The target was a POTRA domain-containing protein from Enterobacterales, and its sequence may represent a single domain. The binding site spanned an N-terminal loop, the start of the following strand, a helical stretch and a loop near the C-terminus. The binder was a nanobody, numbered here sequentially along its chain. All structures and effects described were computed, and none was measured.

Target sequence: TSFAYGANLRLKVEGLEGQLEKNVRVQLSNITTEEVAPDGRVRARVEKAIKEGLRPLGYYQPTVTFSYQENTPPTRPVLTAKVELG

Starting nanobody: QVQLVESGGGSVQAGGSLRLSCAASGSIYRIRVFGWFRQAPGKEREGVAALNLFIDTAYYADSVKGRFTVSLDNAKNTVYLQMNSLKPEDTALYYCAARTRGGPPYFKPSAYDYWGQGTQVTVSA

The predicted pose of the binder on its target:
């Protein structure tokens, strides 16, 4: 669980390359919460950041779907955001 | 309640490599960002590299891009700074730092809650 590893949830973003990925990662870097659990609040913040990164490059209706991999220590748990540009 | 202990400093000739280690212990479960800083005599402490653990993203000062790499070994709770192609201007006391708040800024010392005592790196011509 996230407790075992100091809540060190890892976010993986799939479906983006190049400038799209760069823009999205700028927005993701602004997520400042001290609590990082794979819940609806974190997922909403991640989805918002992805959409904000894509909109200036002309993508207005991307689909973001989430999956979660709970891992055994020392491997960190992973939240994956799969992006489809539409 | 977080303790950071740096090691791996030393003297090396220009062009050489060193790997610094920062062993973290205590209440480390809330750490979101690790940073590496350095301070040369008579200069202000400056950020060198940082690792945002949530988005698994590293940031580097322009002066070290392409030469330095930051990484984390979760099993050992140890952050590394691999320094390649070292130059005399890299000579400094190097510090490991950590904070519980995610996001930027990455290279502002006042944004970090916990600090190590530093390890000396000396690069001779």
């Amino acid at each position: 669980t996230s407790f075992a590893y100091g809540a060190n949830l890892r976010l993986k973003v799939e479906g983006l390359e190049g400038q799209l990925e760069k823009n999205v990662r700028v927005q993701l870097s602004n997520i400042t919460t001290e609590e990082v659990a794979p819940d609806g609040r974190v997922r909403a913040r991640v989805e918002k950041a992805i959409k904000e990164g894509l909109r200036p490059l002309g993508y207005y209706q991307p689909t973001v779907t989430f999956s979660y991999q709970e891992n055994t220590p020392p491997t960190r748990p992973v939240l994956t955001a799969k992006v489809e540009l539409g | 309640q977080v303790q950071l202990v740096e090691s791996g400093g030393g003297s090396v000739q220009a062009g050489g490599s060193l790997r610094l280690s920062c062993a973290a212990s205590g209440s480390i479960y809330r750490i979101r960002v690790f940073g590496w800083f350095r301070q040369a005599p008579g200069k202000e402490r400056e950020g060198v590299a940082a690792l945002n653990l949530f988005i698994d993203t590293a940031y580097y000062a322009d002066s070290v891009k392409g030469r330095f790499t930051v990484s984390l070994d979760n099993a050992k709770n140890t952050v590394y700074l691999q320094m390649n192609s070292l130059k005399p201007e890299d000579t400094a006391l190097y510090y490991c730092a950590a904070r519980t708040r995610g996001g930027p800024p990455y290279f502002k010392p006042s944004a970090y809650d916990y600090w190590g005592q530093g390890t000396q790196v000396t690069v001779s011509a």

The first round made the changes Ile55→Phe/Thr100→Asn in the starting nanobody. Ile55, in CDR2, had rested against target Leu28 and Ser29, its backbone hydrogen-bonded to target Arg25, while Thr100, in CDR3, had grazed target Glu34. Predicted affinity decreased sharply, and the starting design remained the working design. No reliable binding arrangement emerged, so neither change could be singled out.

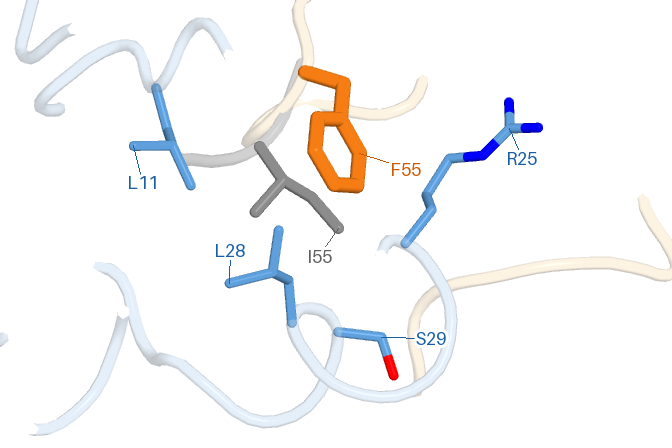
Ile55→Phe near target Arg25, Leu28 and Ser29, with the old side chain gray, the new one orange and target residues blue. These views use one predicted model apiece and draw its polar contacts as dashes; some don't hold up in repeat predictions, and the text doesn't count them.

Next came Tyr29→Arg/Ile31→Arg/Phe54→Leu. The two CDR1 residues had only brushed the target's N-terminal loop, whereas Phe54, in CDR2, had lain against target Leu9, Leu11, Ile31 and Val36. A predicted loss followed, and the changes were dropped. Arg29 hydrogen-bonded to the target's Tyr5 backbone and Arg31 remained peripheral. Leu54 no longer reached target Val36, so poorer filling of a hydrophobic patch may have contributed.

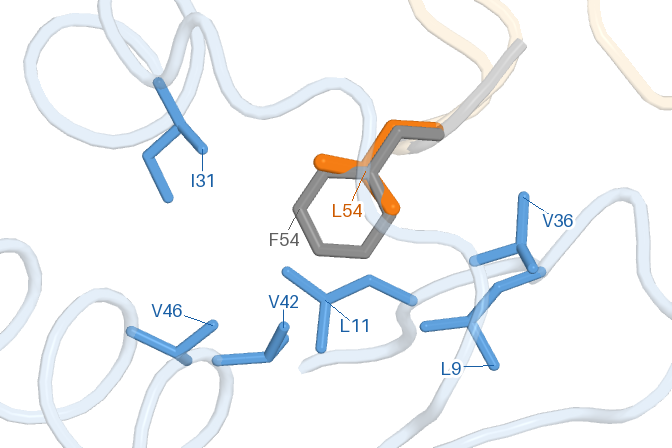
Phe54→Leu among target Leu9, Leu11, Ile31 and Val36.

In Phe34→Val/Thr57→His, the CDR1 phenylalanine had made no lasting contact and the CDR2 threonine had skimmed target Arg25. Predicted affinity increased, and this became the working design. His57 lay against Arg25, while binder Val34, Ala24 and Ile28 all met target Tyr5. The smaller valine may have made room for that ring, though the two changes were not tested apart.

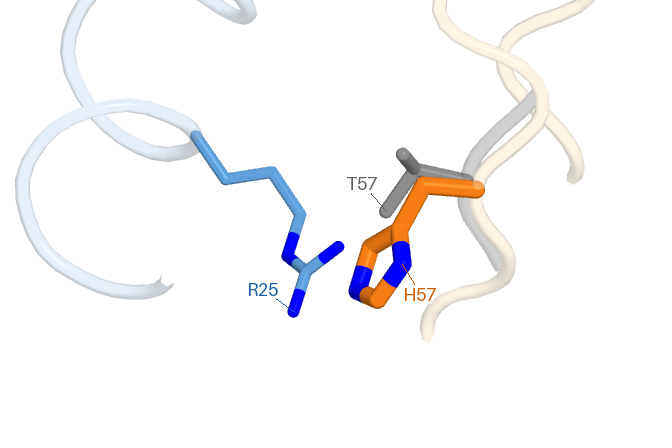
Thr57→His beside target Arg25.

The following round combined Ile55→Gln/Thr100→Leu/Pro105→Leu. Ile55 had leaned on target Leu28 and Ser29, Thr100 had hardly reached target Glu34, and Pro105, in CDR3, had no steady partner. The result was a predicted gain, and all three were carried forward. Gln55 hydrogen-bonded to both the side chain and backbone of target Arg25 while still touching Leu28. The leucines made little or no contact, which made glutamine a plausible but unproven source of the gain.

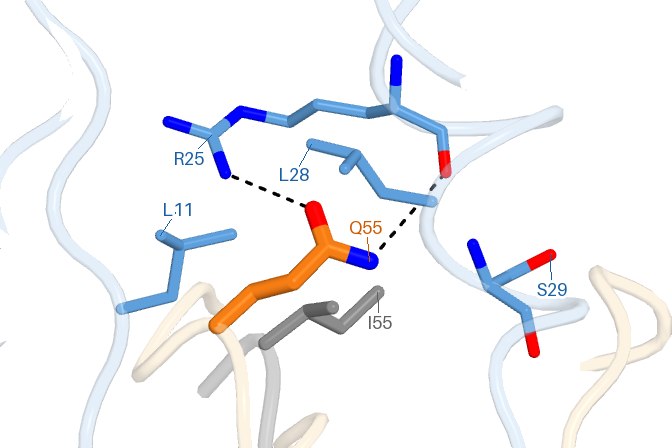
Ile55→Gln near target Arg25, Leu28 and Ser29.

Phe54→Leu/Gln55→Ile replaced both the ring on the hydrophobic patch and the amide bonded to target Arg25. The predicted loss was large, and the pair was discarded. Leu54 kept its backbone hydrogen bond to target Leu11 but lost Leu9 and Val36, and Ile55 touched the helix without hydrogen bonding. Leucine at position 54 had now featured in two losses, suggesting that it covered the patch too thinly.

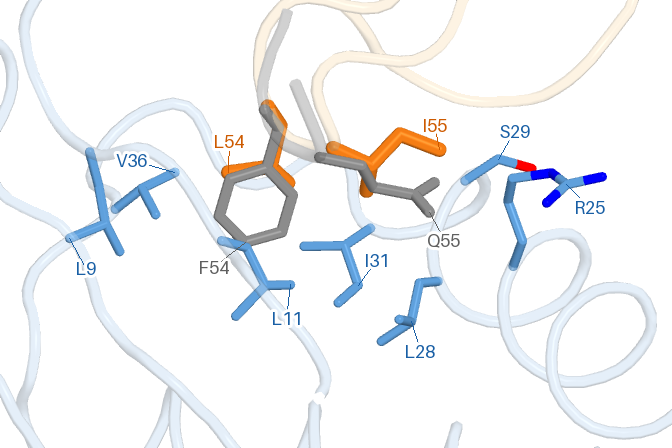
Phe54→Leu/Gln55→Ile with target Leu9, Leu11, Arg25, Leu28 and Val36.

Arg30→His altered a CDR1 residue that had formed a salt bridge with target Glu34. Predicted affinity was essentially unchanged, and arginine stayed. Histidine hydrogen-bonded to Glu34 and touched target Thr33, which apparently made up for the charge pair.

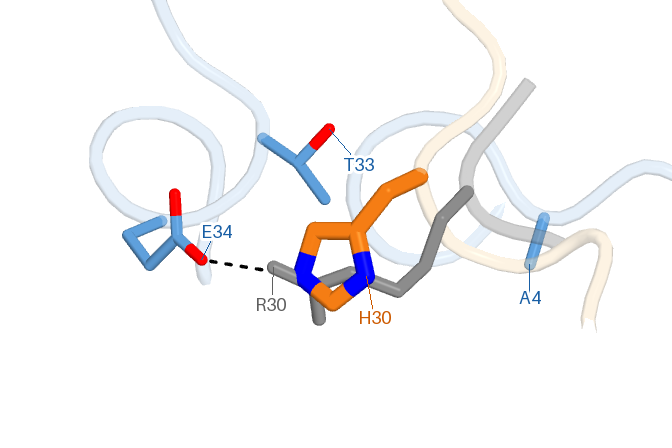
Arg30→His near target Thr33 and Glu34.

Pro104→Gly removed a CDR3 ring that had sat against target Val26. Predicted affinity decreased, so proline was retained. Glycine merely brushed target Ser29. It probably gave up both a nonpolar contact and the stiffness that proline lends a loop.

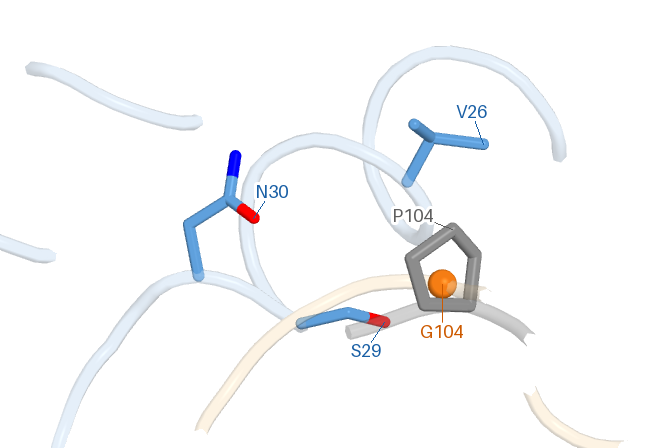
Pro104→Gly near target Val26, Ser29 and Asn30.

Ile28→Tyr/Arg30→His changed two CDR1 residues, which had contacted target Ala4 and Glu34 respectively. This brought a predicted loss and was set aside. Tyr28 still touched Ala4 and formed a backbone hydrogen bond with target Gly6, but His30 did not engage Glu34. Since histidine alone had been tolerated, the bulky tyrosine may have disturbed the loop's fit.

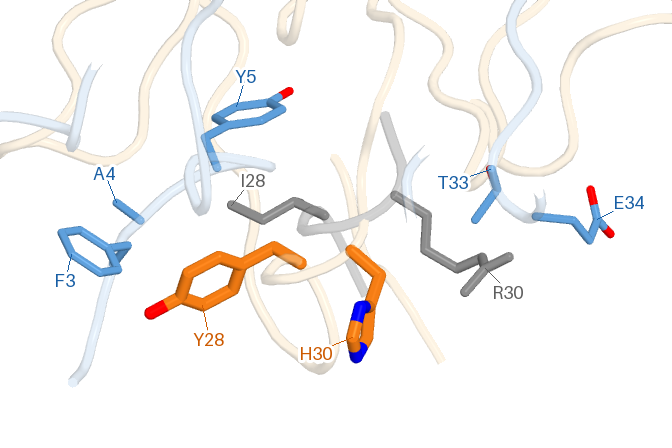
Ile28→Tyr/Arg30→His near target Ala4, Tyr5, Thr33 and Glu34.

Phe54→His exchanged the ring touching target Leu9, Leu11, Ile31 and Val36 for a smaller, polar one. Predicted affinity fell steeply, and phenylalanine stayed. Histidine hydrogen-bonded to the backbones of target Leu9 and Thr33 but lost Ile31 and Val36. The new bonds evidently could not replace the burial of nonpolar surface.

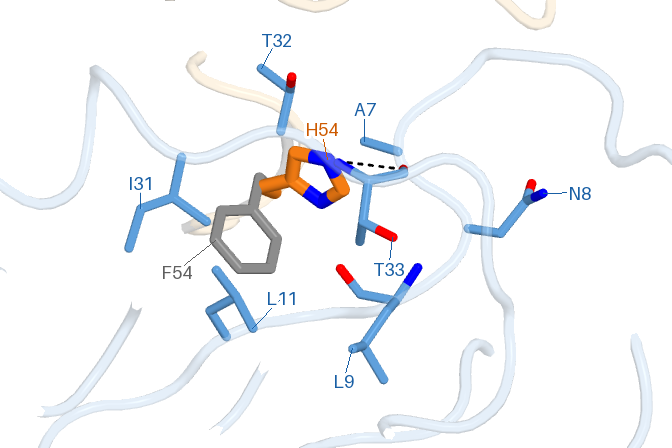
Phe54→His among target Leu9, Leu11, Ile31 and Thr33.

Asp56→Leu took the charge from a CDR2 residue that had formed a salt bridge with target Arg10. A large predicted loss ruled it out. The variant could not be placed on the target with confidence, which suggested that the charge pair helped anchor the loop.

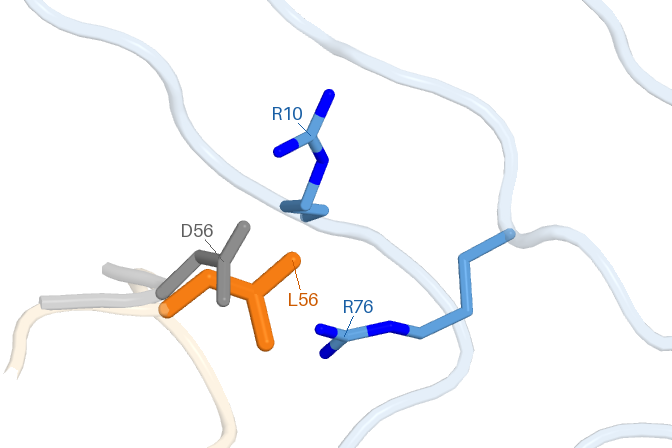
Asp56→Leu near target Arg10 and Arg76, with the variant overlaid on the earlier design's pose.

Arg32→Thr shortened a CDR1 residue that had touched target Thr33 and hydrogen-bonded to the backbone of target Ile31. Predicted affinity increased, and the variant became the working design. The new threonine lay against the target's own Thr32 and bonded to its Thr33 backbone. Binder Phe54 now also reached target Val42 and Val46, so removing the long arginine perhaps let the ring settle deeper, outweighing the loss of some contacts between binder Gln55 and target Arg25.

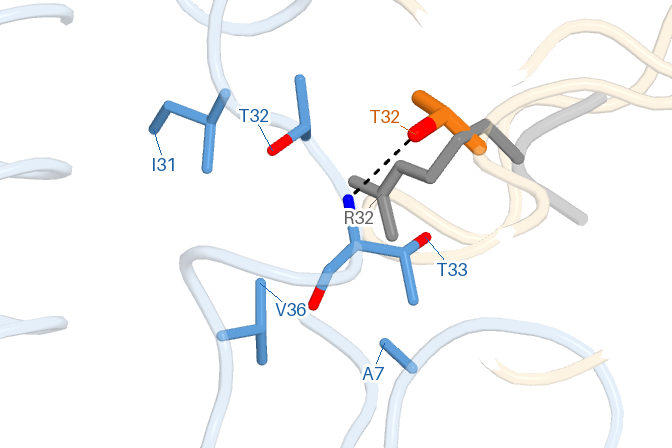
Arg32→Thr near target Ile31, Thr32, Thr33 and Val36.

Gly103→Pro concerned a CDR3 residue whose backbone had hydrogen-bonded to that of target Ser29. Predicted affinity decreased greatly, and glycine was kept. Proline made no lasting contact. It lacks an amide hydrogen and restricts backbone shape, and either property could have broken the bond.

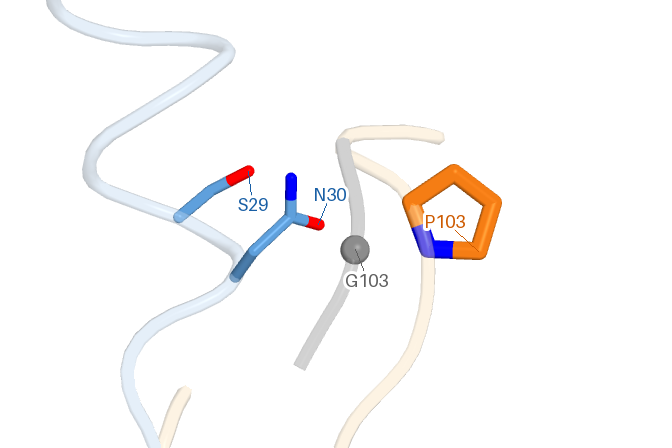
Gly103→Pro beside target Ser29 and Asn30.

Tyr29→His was made at a CDR1 position in only glancing contact with the target's N-terminal loop, Thr33 and Glu34. Predicted affinity held level, and the change was not adopted. Histidine was similarly loose, skimming target Phe3 and Thr33, as might be expected at the rim of an interface.

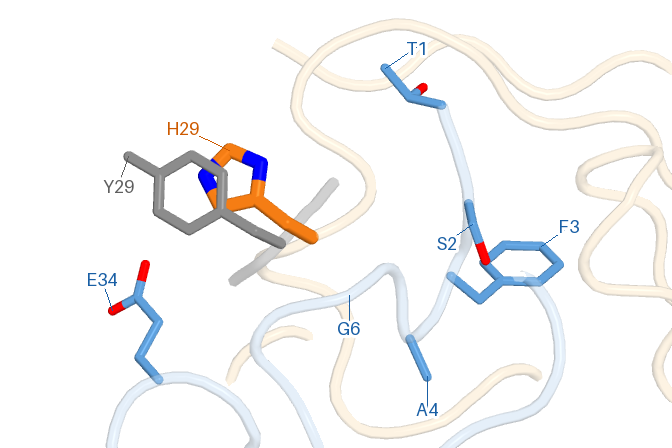
Tyr29→His near target Phe3, Ala4, Gly6 and Glu34.

Leu53→Met replaced a CDR2 side chain lying on target Tyr5 and Gly6, at a position whose backbone bonded to target Arg76. There was no appreciable predicted gain or loss, and leucine remained. Methionine preserved all these contacts, probably because it is similarly sized and nonpolar.

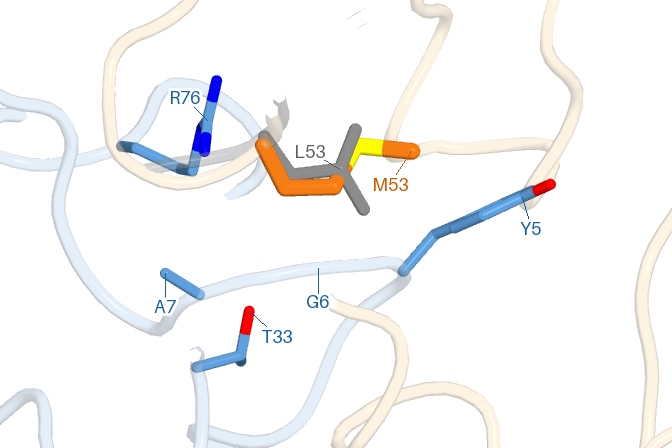
Leu53→Met near target Tyr5, Gly6 and Arg76.

Ile28→Trp/Leu53→Trp/Gly102→Gln enlarged a residue in each CDR. Ile28 and Leu53 had both contacted target Tyr5 and Gly6, and Gly102 had grazed target Ser29, Asn30 and Thr32. The predicted loss was large, and the working design stood. The nanobody shifted on the target: Trp28 lost steady contact, Trp53 moved to target Ala7, Gln102 met target Ile31, and the salt bridge to target Glu34 disappeared. Crowding around Tyr5 was a likely cause, though no single change could be blamed.

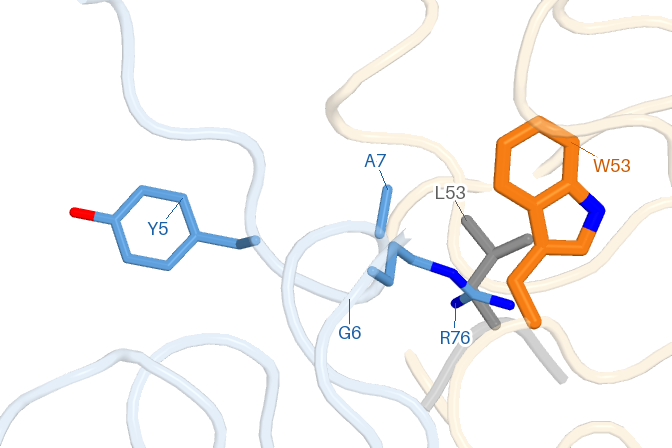
Leu53→Trp near target Tyr5, Gly6, Ala7 and Arg76.

Gln55→Leu removed the amide from a residue that had hydrogen-bonded to target Arg25 and touched Leu28. Predicted affinity barely moved, and glutamine was kept. Leucine retained only the Leu28 contact, implying that the hydrogen bond was dispensable by this stage.

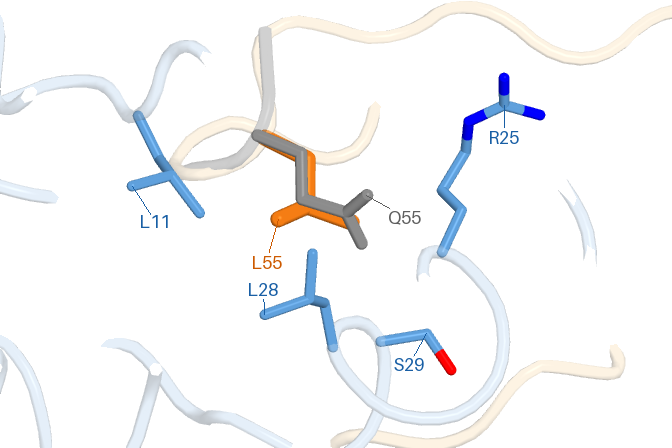
Gln55→Leu near target Arg25, Leu28 and Ser29.

The best design overall carried Arg32→Thr/Phe34→Val/Ile55→Gln/Thr57→His/Thr100→Leu/Pro105→Leu. Its interface was modelled with confidence, and its predicted affinity was far above that of the starting nanobody.

Final nanobody: QVQLVESGGGSVQAGGSLRLSCAASGSIYRITVVGWFRQAPGKEREGVAALNLFQDHAYYADSVKGRFTVSLDNAKNTVYLQMNSLKPEDTALYYCAARLRGGPLYFKPSAYDYWGQGTQVTVSA

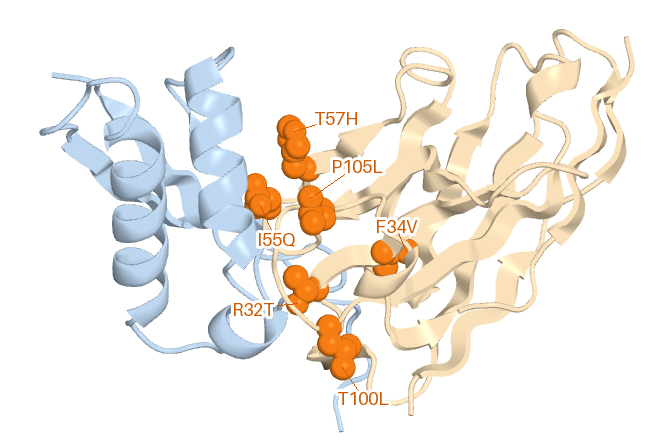
The whole final complex, with the target pale blue, the binder pale orange and side chains that differ from the start as orange spheres.

The predictions favored a binder anchored through CDR2, with phenylalanine at position 54 covering target Leu9, Leu11, Ile31, Val36, Val42 and Val46, and aspartate at 56 paired with target Arg10. Target Tyr5 was best surrounded by modest nonpolar side chains, including binder Ile28, Val34 and leucine or methionine at 53. Threonine was preferred to arginine at binder position 32. Along the target's helix, His57 met Arg25, the Gly103 backbone bonded to Ser29, and Pro104 covered Val26.

There was latitude at binder position 29 (tyrosine or histidine), 30 (arginine or histidine facing target Glu34) and 55 (glutamine or leucine). The predictions argued against a smaller or polar residue at 54, a hydrophobic replacement for Asp56, proline at 103 and glycine at 104. Large aromatics at 55 or around target Tyr5 also appeared unfavorable, although they were tried only alongside other changes.